Editing a minibinder against a Bacillota nucleotidyltransferase domain-containing protein

The starting design is an 87-residue minibinder with four helices, set against a mostly helical surface of its target, a nucleotidyltransferase domain-containing protein from Bacillota. Nothing here is measured: every structure and every effect on binding is a model's prediction.

Target sequence: MRTAKRPKQMNIEPQMGALVRYLQAQDDILAAYLYGSYGTPYQTALSDIDIALLFYREKKPDLRRLLSLEAGIAQICATDDLNVVVLNDADVILQHRVLETGRPLLEKELAAVSDFRERVFVVYGDFEPFYRAFCRDYDRALREAFVRDRPGQAER

Starting binder sequence: SEEERKRRIVAELRRFFFNLKERVERLIRSKGRKGRRALVAIAREVGVEEVIDEAIEFLDENPEEVIRRFDRPLDRYAERAIREIES

In silico complex, binder last:
């Protein structure tokens, strides 16, 4: 146990059982994932807790429902440094990353999760060449836009 | 079908660019260090992290110009890519 001698890093492992039970009790949530830097070598004291929620298709939340879920999760984890996304509405790049590298907290119906995962994989495979080309073109455009016109560059 | 596949790719392109643009604009307008760190994380995801340090230096002086510089190339690329897929 090494937490007593370091700057405080977020550790929600003691709360994980309660978090999973809370999410399990929500009848609109099909699956939930912990993703991002938490539990990785890149976690810092400033890192957020990143949670992705997959809802049943007919039960996607409105804003009030999402805020209620965020408040419940924040209460259980004893932190406001929380980011919750609706995985159903995320772009396929984020969906793929969550499914490939995230830690499953809950998967209520494995067949339904498998169907979602398959759709993401197929769509990601079709989309990846456009994404890769976009990243190259966008990097070039941003370098031209920012490197050439930097603020305070009058005294070169 | 091929037409259904094309419609799916176009839908994903629109979703990706809308979400990216919304996040960038929100983060550029947000206050404090947390917003800047989130912008770096997004830039790392799309492979442009080297430019973001320079954009952050520019951000405090002219946030709306930063937004325009991120958004304009996104709009151009998205429109071109969608046209090529639908043609």

Binder helix 1 lays I9, L13, F16, F17 and L20 along an aromatic patch formed by target F127, F130, Y131 and F134. Helix 2 reaches a target loop at L46 and D48. Helix 3 meets target D139, L142, R143 and F146, while helix 4 runs along the target from F130 to F146. Each round edits the current lead, meaning the best design so far.

1. Is binding impaired by L74→I? Not at all; it is predicted to be enhanced, and the edit enters the current lead. On binder helix 4, both leucine and isoleucine rest against target F134 and Y138. Isoleucine branches nearer the backbone and may fit these rings differently, but the contacts do not explain the gain. Binder E54 even loses its contact with target R150, and binder Y77 its hydrogen bond to the backbone of target F134.

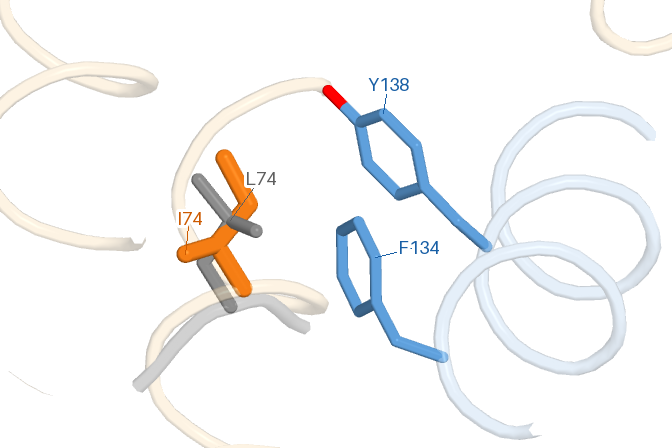
L74→I beside target F134 and Y138, with the old side chain gray, the new one orange and target residues blue. Throughout, dashed lines are the polar contacts of just the one model drawn; some don't hold up in repeat predictions, and the text doesn't count them.

2. What effect does F58→A have on the binder's affinity for the target? There is no discernible effect on predicted affinity, so F58 stays. Its ring, on helix 3, touches target F146, whereas alanine makes no lasting contact. Binder A55, V66, R69 and F70 also meet F146 in the starting design, which may make this ring dispensable.

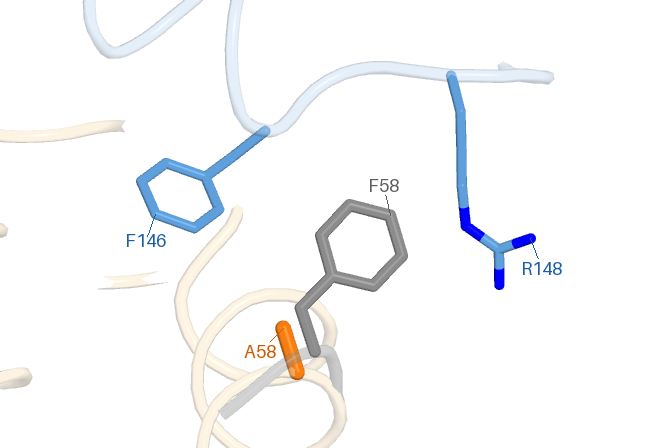
F58→A with target F146 and R148.

3. What is the expected binding outcome of P73→A? Probably greatly diminished binding, and the edit is dropped. Binder P73, in helix 4, sits against target Y138 and A141; with alanine, the binder can no longer be placed reliably on the target. Proline both restricts the backbone and offers a compact nonpolar ring, and either property could be what this spot needs.

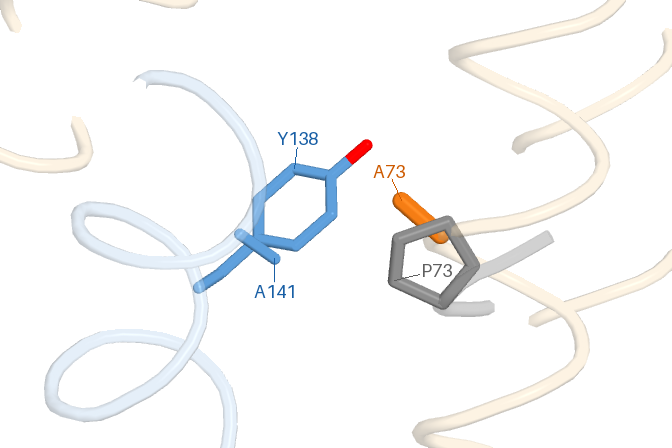
P73→A with target Y138 and A141.

4. What happens to binding if we go with R37→E? Nothing really; modelled binding is roughly unchanged, and the current lead stands. Either side chain on helix 2 leans on target L46, and binder K34 gains a salt bridge to target D81. Contact with a leucine probably uses the carbon stem that arginine and glutamate both have, which would explain why reversing the charge matters little.

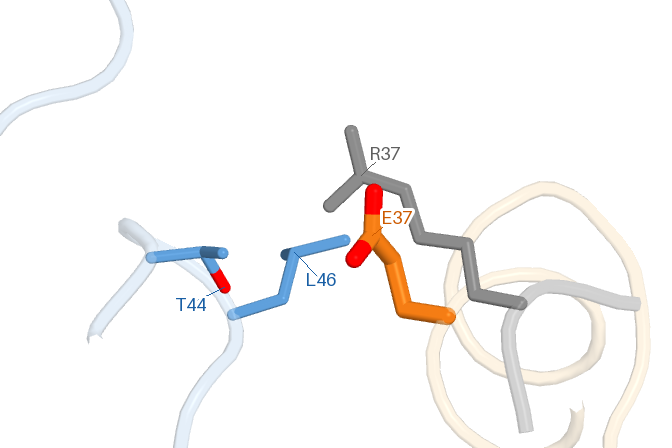
R37→E near target T44 and L46.

5. Is binding impaired by V24→T? No, it is predicted to be preserved, and the current lead keeps valine. Threonine has nearly the same shape, with a hydroxyl in place of a methyl group. Neither residue holds a contact with the target from this helix 1 position, consistent with the neutral result.

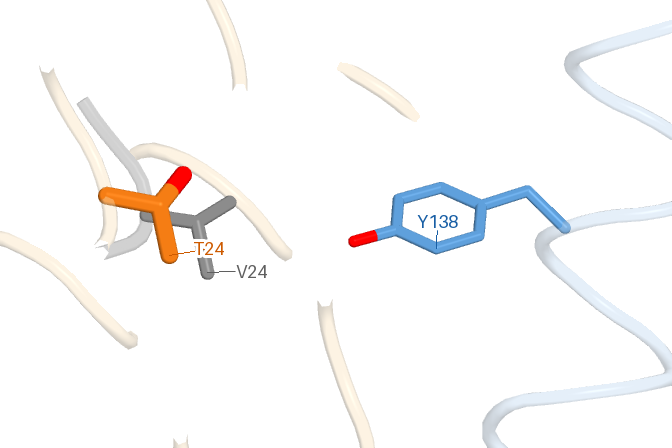
V24→T shown with target Y138.

6. How does I74→R affect affinity? Computed affinity shows no clear change, so I74 remains. Arginine keeps the contacts with target F134 and Y138, plausibly because its long stem and flat charged tip can lie along aromatic rings. Elsewhere, binder R37 gains a salt bridge to target D81, and the backbone of binder E45 gains a hydrogen bond to target Y131, with no evident net benefit.

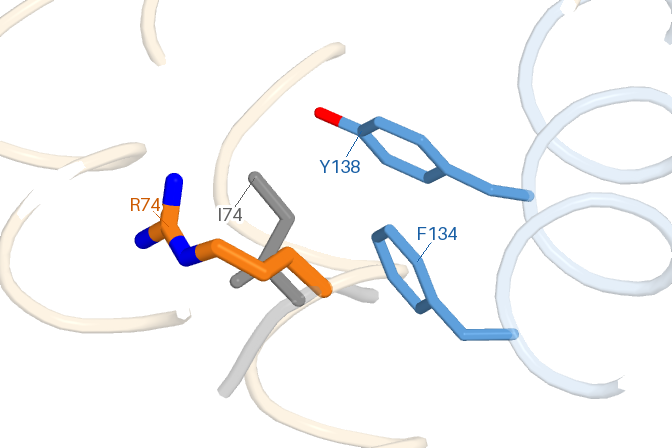
I74→R beside target F134 and Y138.

7. What binding outcome is expected from K34→V, F70→Y, R76→L and Y77→H together? Probably far weaker binding, and none is kept. In the current lead, binder K34 and R76 only graze target D48 and A141, respectively. Binder F70 lies against target L142 and F146, while binder Y77 touches target A133, F134 and D137 and hydrogen-bonds to the backbone of target F130. The variant has no trustworthy bound arrangement. The two aromatic positions had more to lose and are the likelier causes, but this round cannot separate the edits.

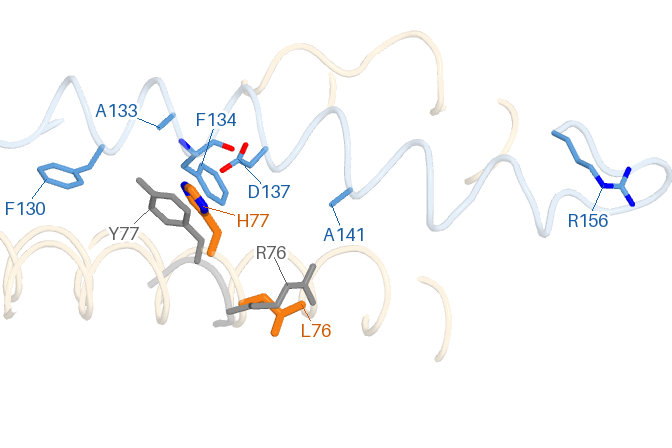
Y77→H and R76→L with target F130, A133, F134, D137 and A141.

8. What happens to binding if we go with F16→N and P73→S? It is predicted to get much weaker, and both edits are discarded. Binder F16 nestles among target D91, I93, F127, Y131 and F134, a largely nonpolar site that should suit a small polar asparagine poorly. Serine removes the proline ring from target Y138 and A141. The variant's placement is too uncertain to read contacts from, and since losing P73 was enough in round 3, the cost of F16→N itself is unknown.

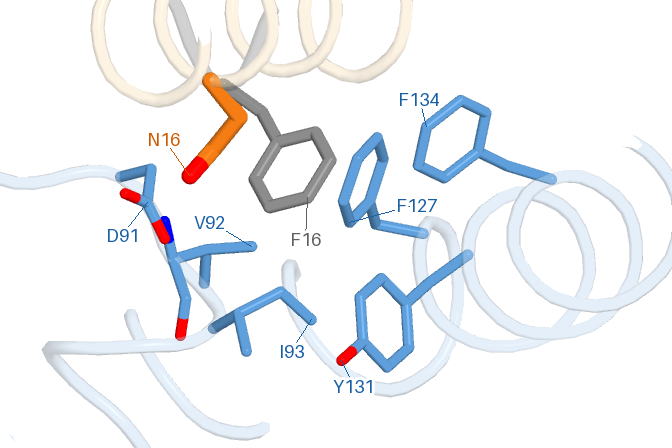
F16→N, with the variant laid onto the earlier design's pose, among target D91, I93, F127, Y131 and F134.

9. Is binding impaired by combining R15→K, R37→E, V51→A and F70→M? No, predicted binding is enhanced, and all four join the current lead. Binder K15 stays against target D91, preserving a positive charge beside that acid. Binder residue 37 shifts from target L46 to T44, and the smaller residue 51 from target F146 to L142 and R143. Binder M70 retains its backbone hydrogen bond to target Y138 and its contact with F146 but leaves L142, while binder V48 gains contact with Y138. A small alanine and a flexible methionine may let helices 3 and 4 settle better, although no single edit can be credited; R37→E alone was neutral.

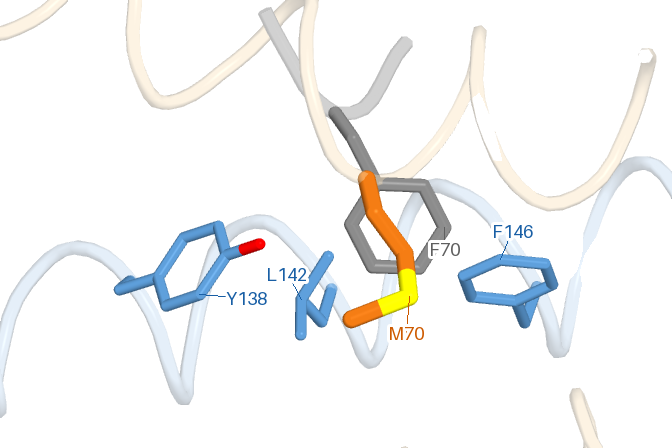
F70→M with target Y138, L142 and F146.

10. What is the effect of N62→D on affinity? Predicted affinity increases, and the edit is carried forward. Residue 62 lies in a binder loop and has no persistent target contact in either form, so the contacts offer no explanation. Aspartate might steady the loop or improve the overall charge balance, but that is conjecture.

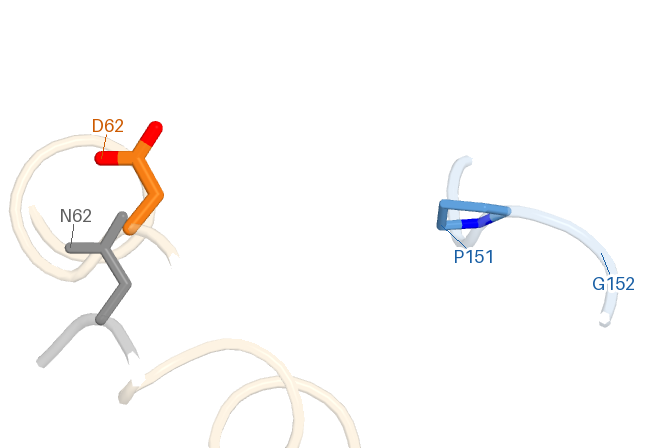
N62→D shown with target P151 and G152.

11. What is the expected binding outcome of R8→E with F17→Y? Probably diminished binding, so the current lead is unchanged. Binder R8 rests on target V123 and forms a salt bridge with target D126. Glutamate loses the bridge, hardly reaches V123 and may repel the aspartate. Tyrosine at binder position 17 still meets target F134 but brings a hydroxyl to a nonpolar patch. Binder Y77 also leaves target A133 and moves its hydrogen bond from the backbone of target F130 to that of D137, and binder E54 loses a salt bridge to target R150. The charge reversal is a plausible cause, though it is not tested alone.

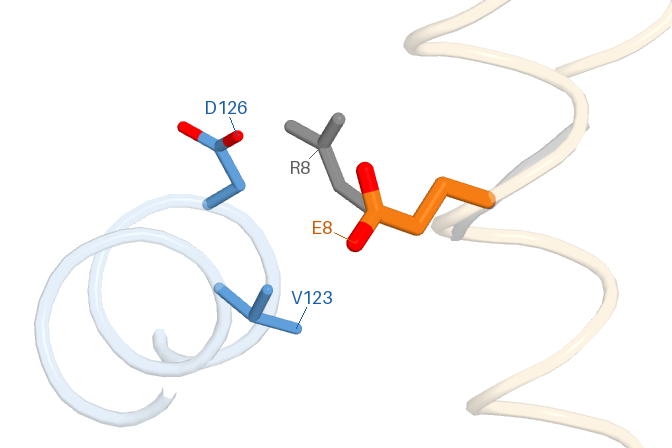
R8→E with target V123 and D126.

12. What happens to binding with I85→M? Modelled binding gets weaker, and isoleucine stays. Both side chains touch target F130 from helix 4. Binder L13 gains contact with F130, while binder V48 loses target Y138. The stiffer, branched isoleucine may hold this end of the interface better, though the local contacts do not settle the matter.

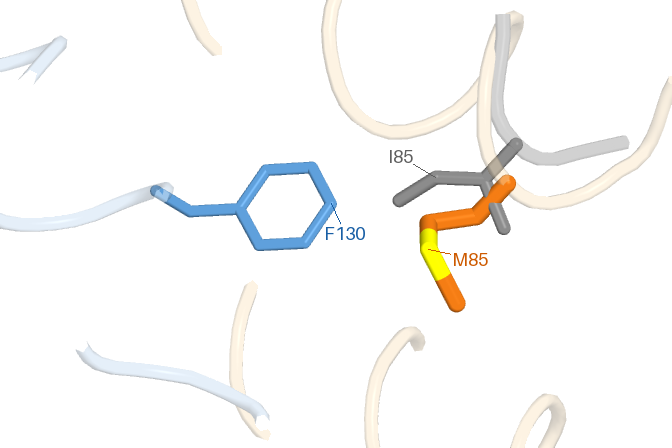
I85→M beside target F130.

13. Is binding impaired by E45→D and V46→L? On the contrary, it is predicted to be enhanced, and both enter the current lead. On helix 2, aspartate preserves glutamate's salt bridge to target R97 and the hydrogen bond from its own backbone to target Y131. Binder V46 touches only target C135, whereas the longer leucine also reaches target Y131 and Y138. Binder E57 loses a salt bridge to target R150. Fuller nonpolar packing is a reasonable explanation for the gain, but the two edits are only seen together.

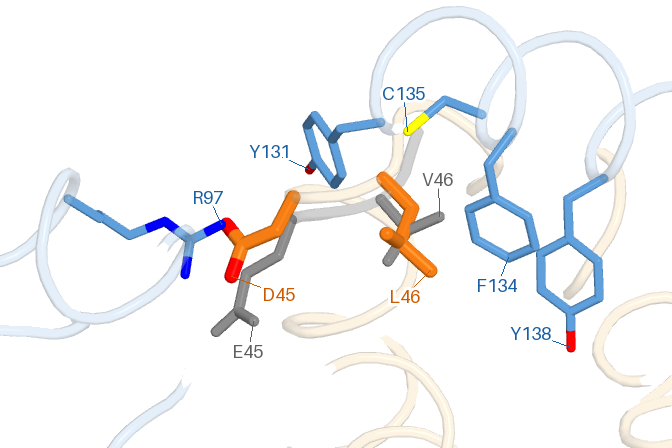
V46→L and E45→D with target R97, Y131, F134, C135 and Y138.

14. How do A51→Y and Y77→M affect affinity? Computed affinity decreases sharply, and neither is adopted. At binder position 51, the bulky tyrosine trades target L142 for D139 and hydrogen-bonds to target R143. Methionine at 77 keeps target F134 and D137 and adds Y138, but loses A133 and lacks the hydroxyl to bond with the backbone of target F130. Crowding at 51, the lost bond at 77 or both could outweigh the new contacts.

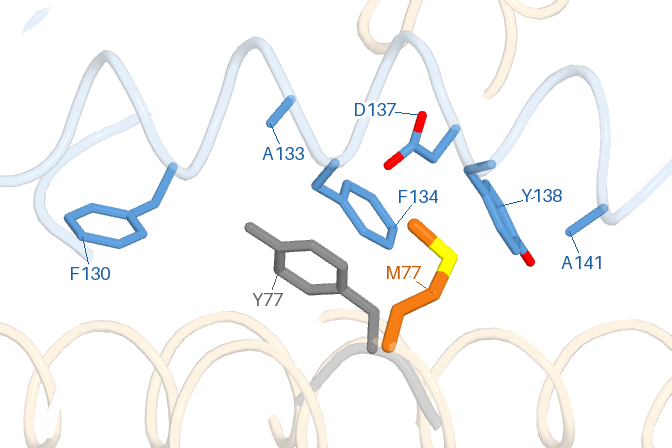
Y77→M with target F130, A133, F134, D137 and Y138.

15. What binding outcome is expected from F16→Y, F17→V, E37→L and D45→P? Probably severely diminished binding, and the set is rejected. Binder Y16 keeps the same neighbours as phenylalanine, but V17 no longer reaches target F134. Binder L37 retains target L46 while losing the hydrogen bond that glutamate makes to target T44. Binder P45 gives up both the salt bridge to target R97 and the backbone hydrogen bond to target Y131, and proline may also distort helix 2. Binder N19 gains a hydrogen bond to target D91, apparently too little to compensate. The damage cannot be assigned to any one edit.

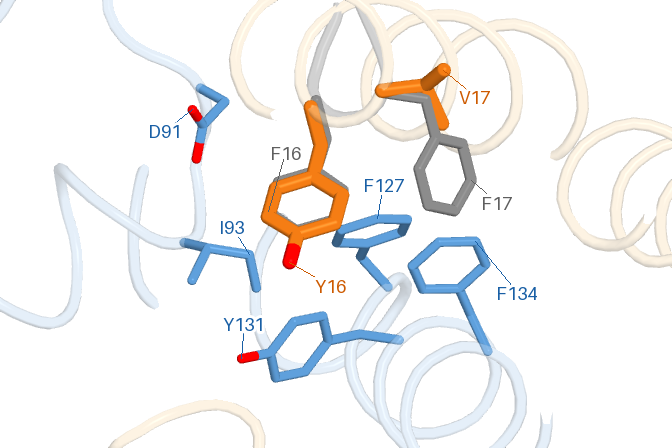
F16→Y and F17→V with target D91, I93, F127, Y131 and F134.

16. What happens to binding if we go with E12→F? It is predicted to weaken, so glutamate stays. Binder E12 hydrogen-bonds to the backbone of target V92 and lies against target V92, V123 and F127. Phenylalanine keeps only F127, and along the same helix binder K15 loses target D91 and binder F16 loses target F134. Despite its nonpolar neighbours, this position seems to suit a slender side chain with a hydrogen-bonding tip.

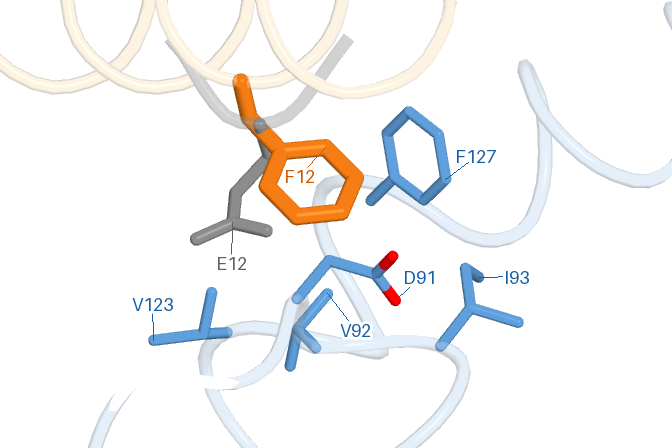
E12→F with target D91, V92, I93, V123 and F127.

The best design overall comes from round 13 and carries R15→K, R37→E, E45→D, V46→L, V51→A, N62→D, F70→M and L74→I. It is predicted to bind far better than the starting design, and its interface is modelled with confidence.

Final binder sequence: SEEERKRRIVAELRKFFFNLKERVERLIRSKGRKGREALVAIARDLGVEEAIDEAIEFLDEDPEEVIRRMDRPIDRYAERAIREIES

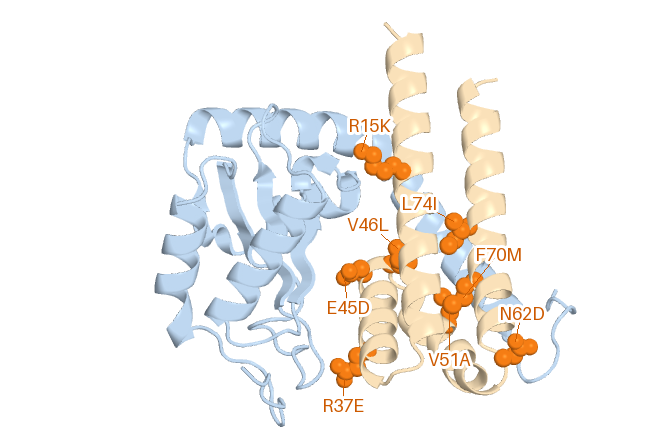
The final complex, with the target pale blue, the binder pale orange and side chains that differ from the start as orange spheres.

Against this target, the predictions favor close nonpolar cover of the aromatic stretch from target F127 to F146. Binder F16 and F17 supply rings, L46, I74 and I85 supply branched aliphatic chains, and P73 sits against target Y138 and A141. Small A51 and flexible M70 suit the region around target L142, although they are supported only as part of a group of edits.

The predictions also favor designs that keep particular polar links: binder E12 and Y77 to the target backbone at V92 and F130, an acid at binder 45 facing target R97, and binder arginines near target D126. Aspartate at binder 62 is favored without any lasting contact, while binder positions 24, 37 and 58 tolerate the single edits tried, and 74 accepts arginine.

The clearest things to avoid in the binder, on these predictions, are alanine in place of P73, phenylalanine in place of E12 and methionine in place of I85. Combined edits suggest, less directly, caution about replacing Y77, enlarging A51, reversing the charge of R8, shrinking F16 or F17, or putting proline at 45.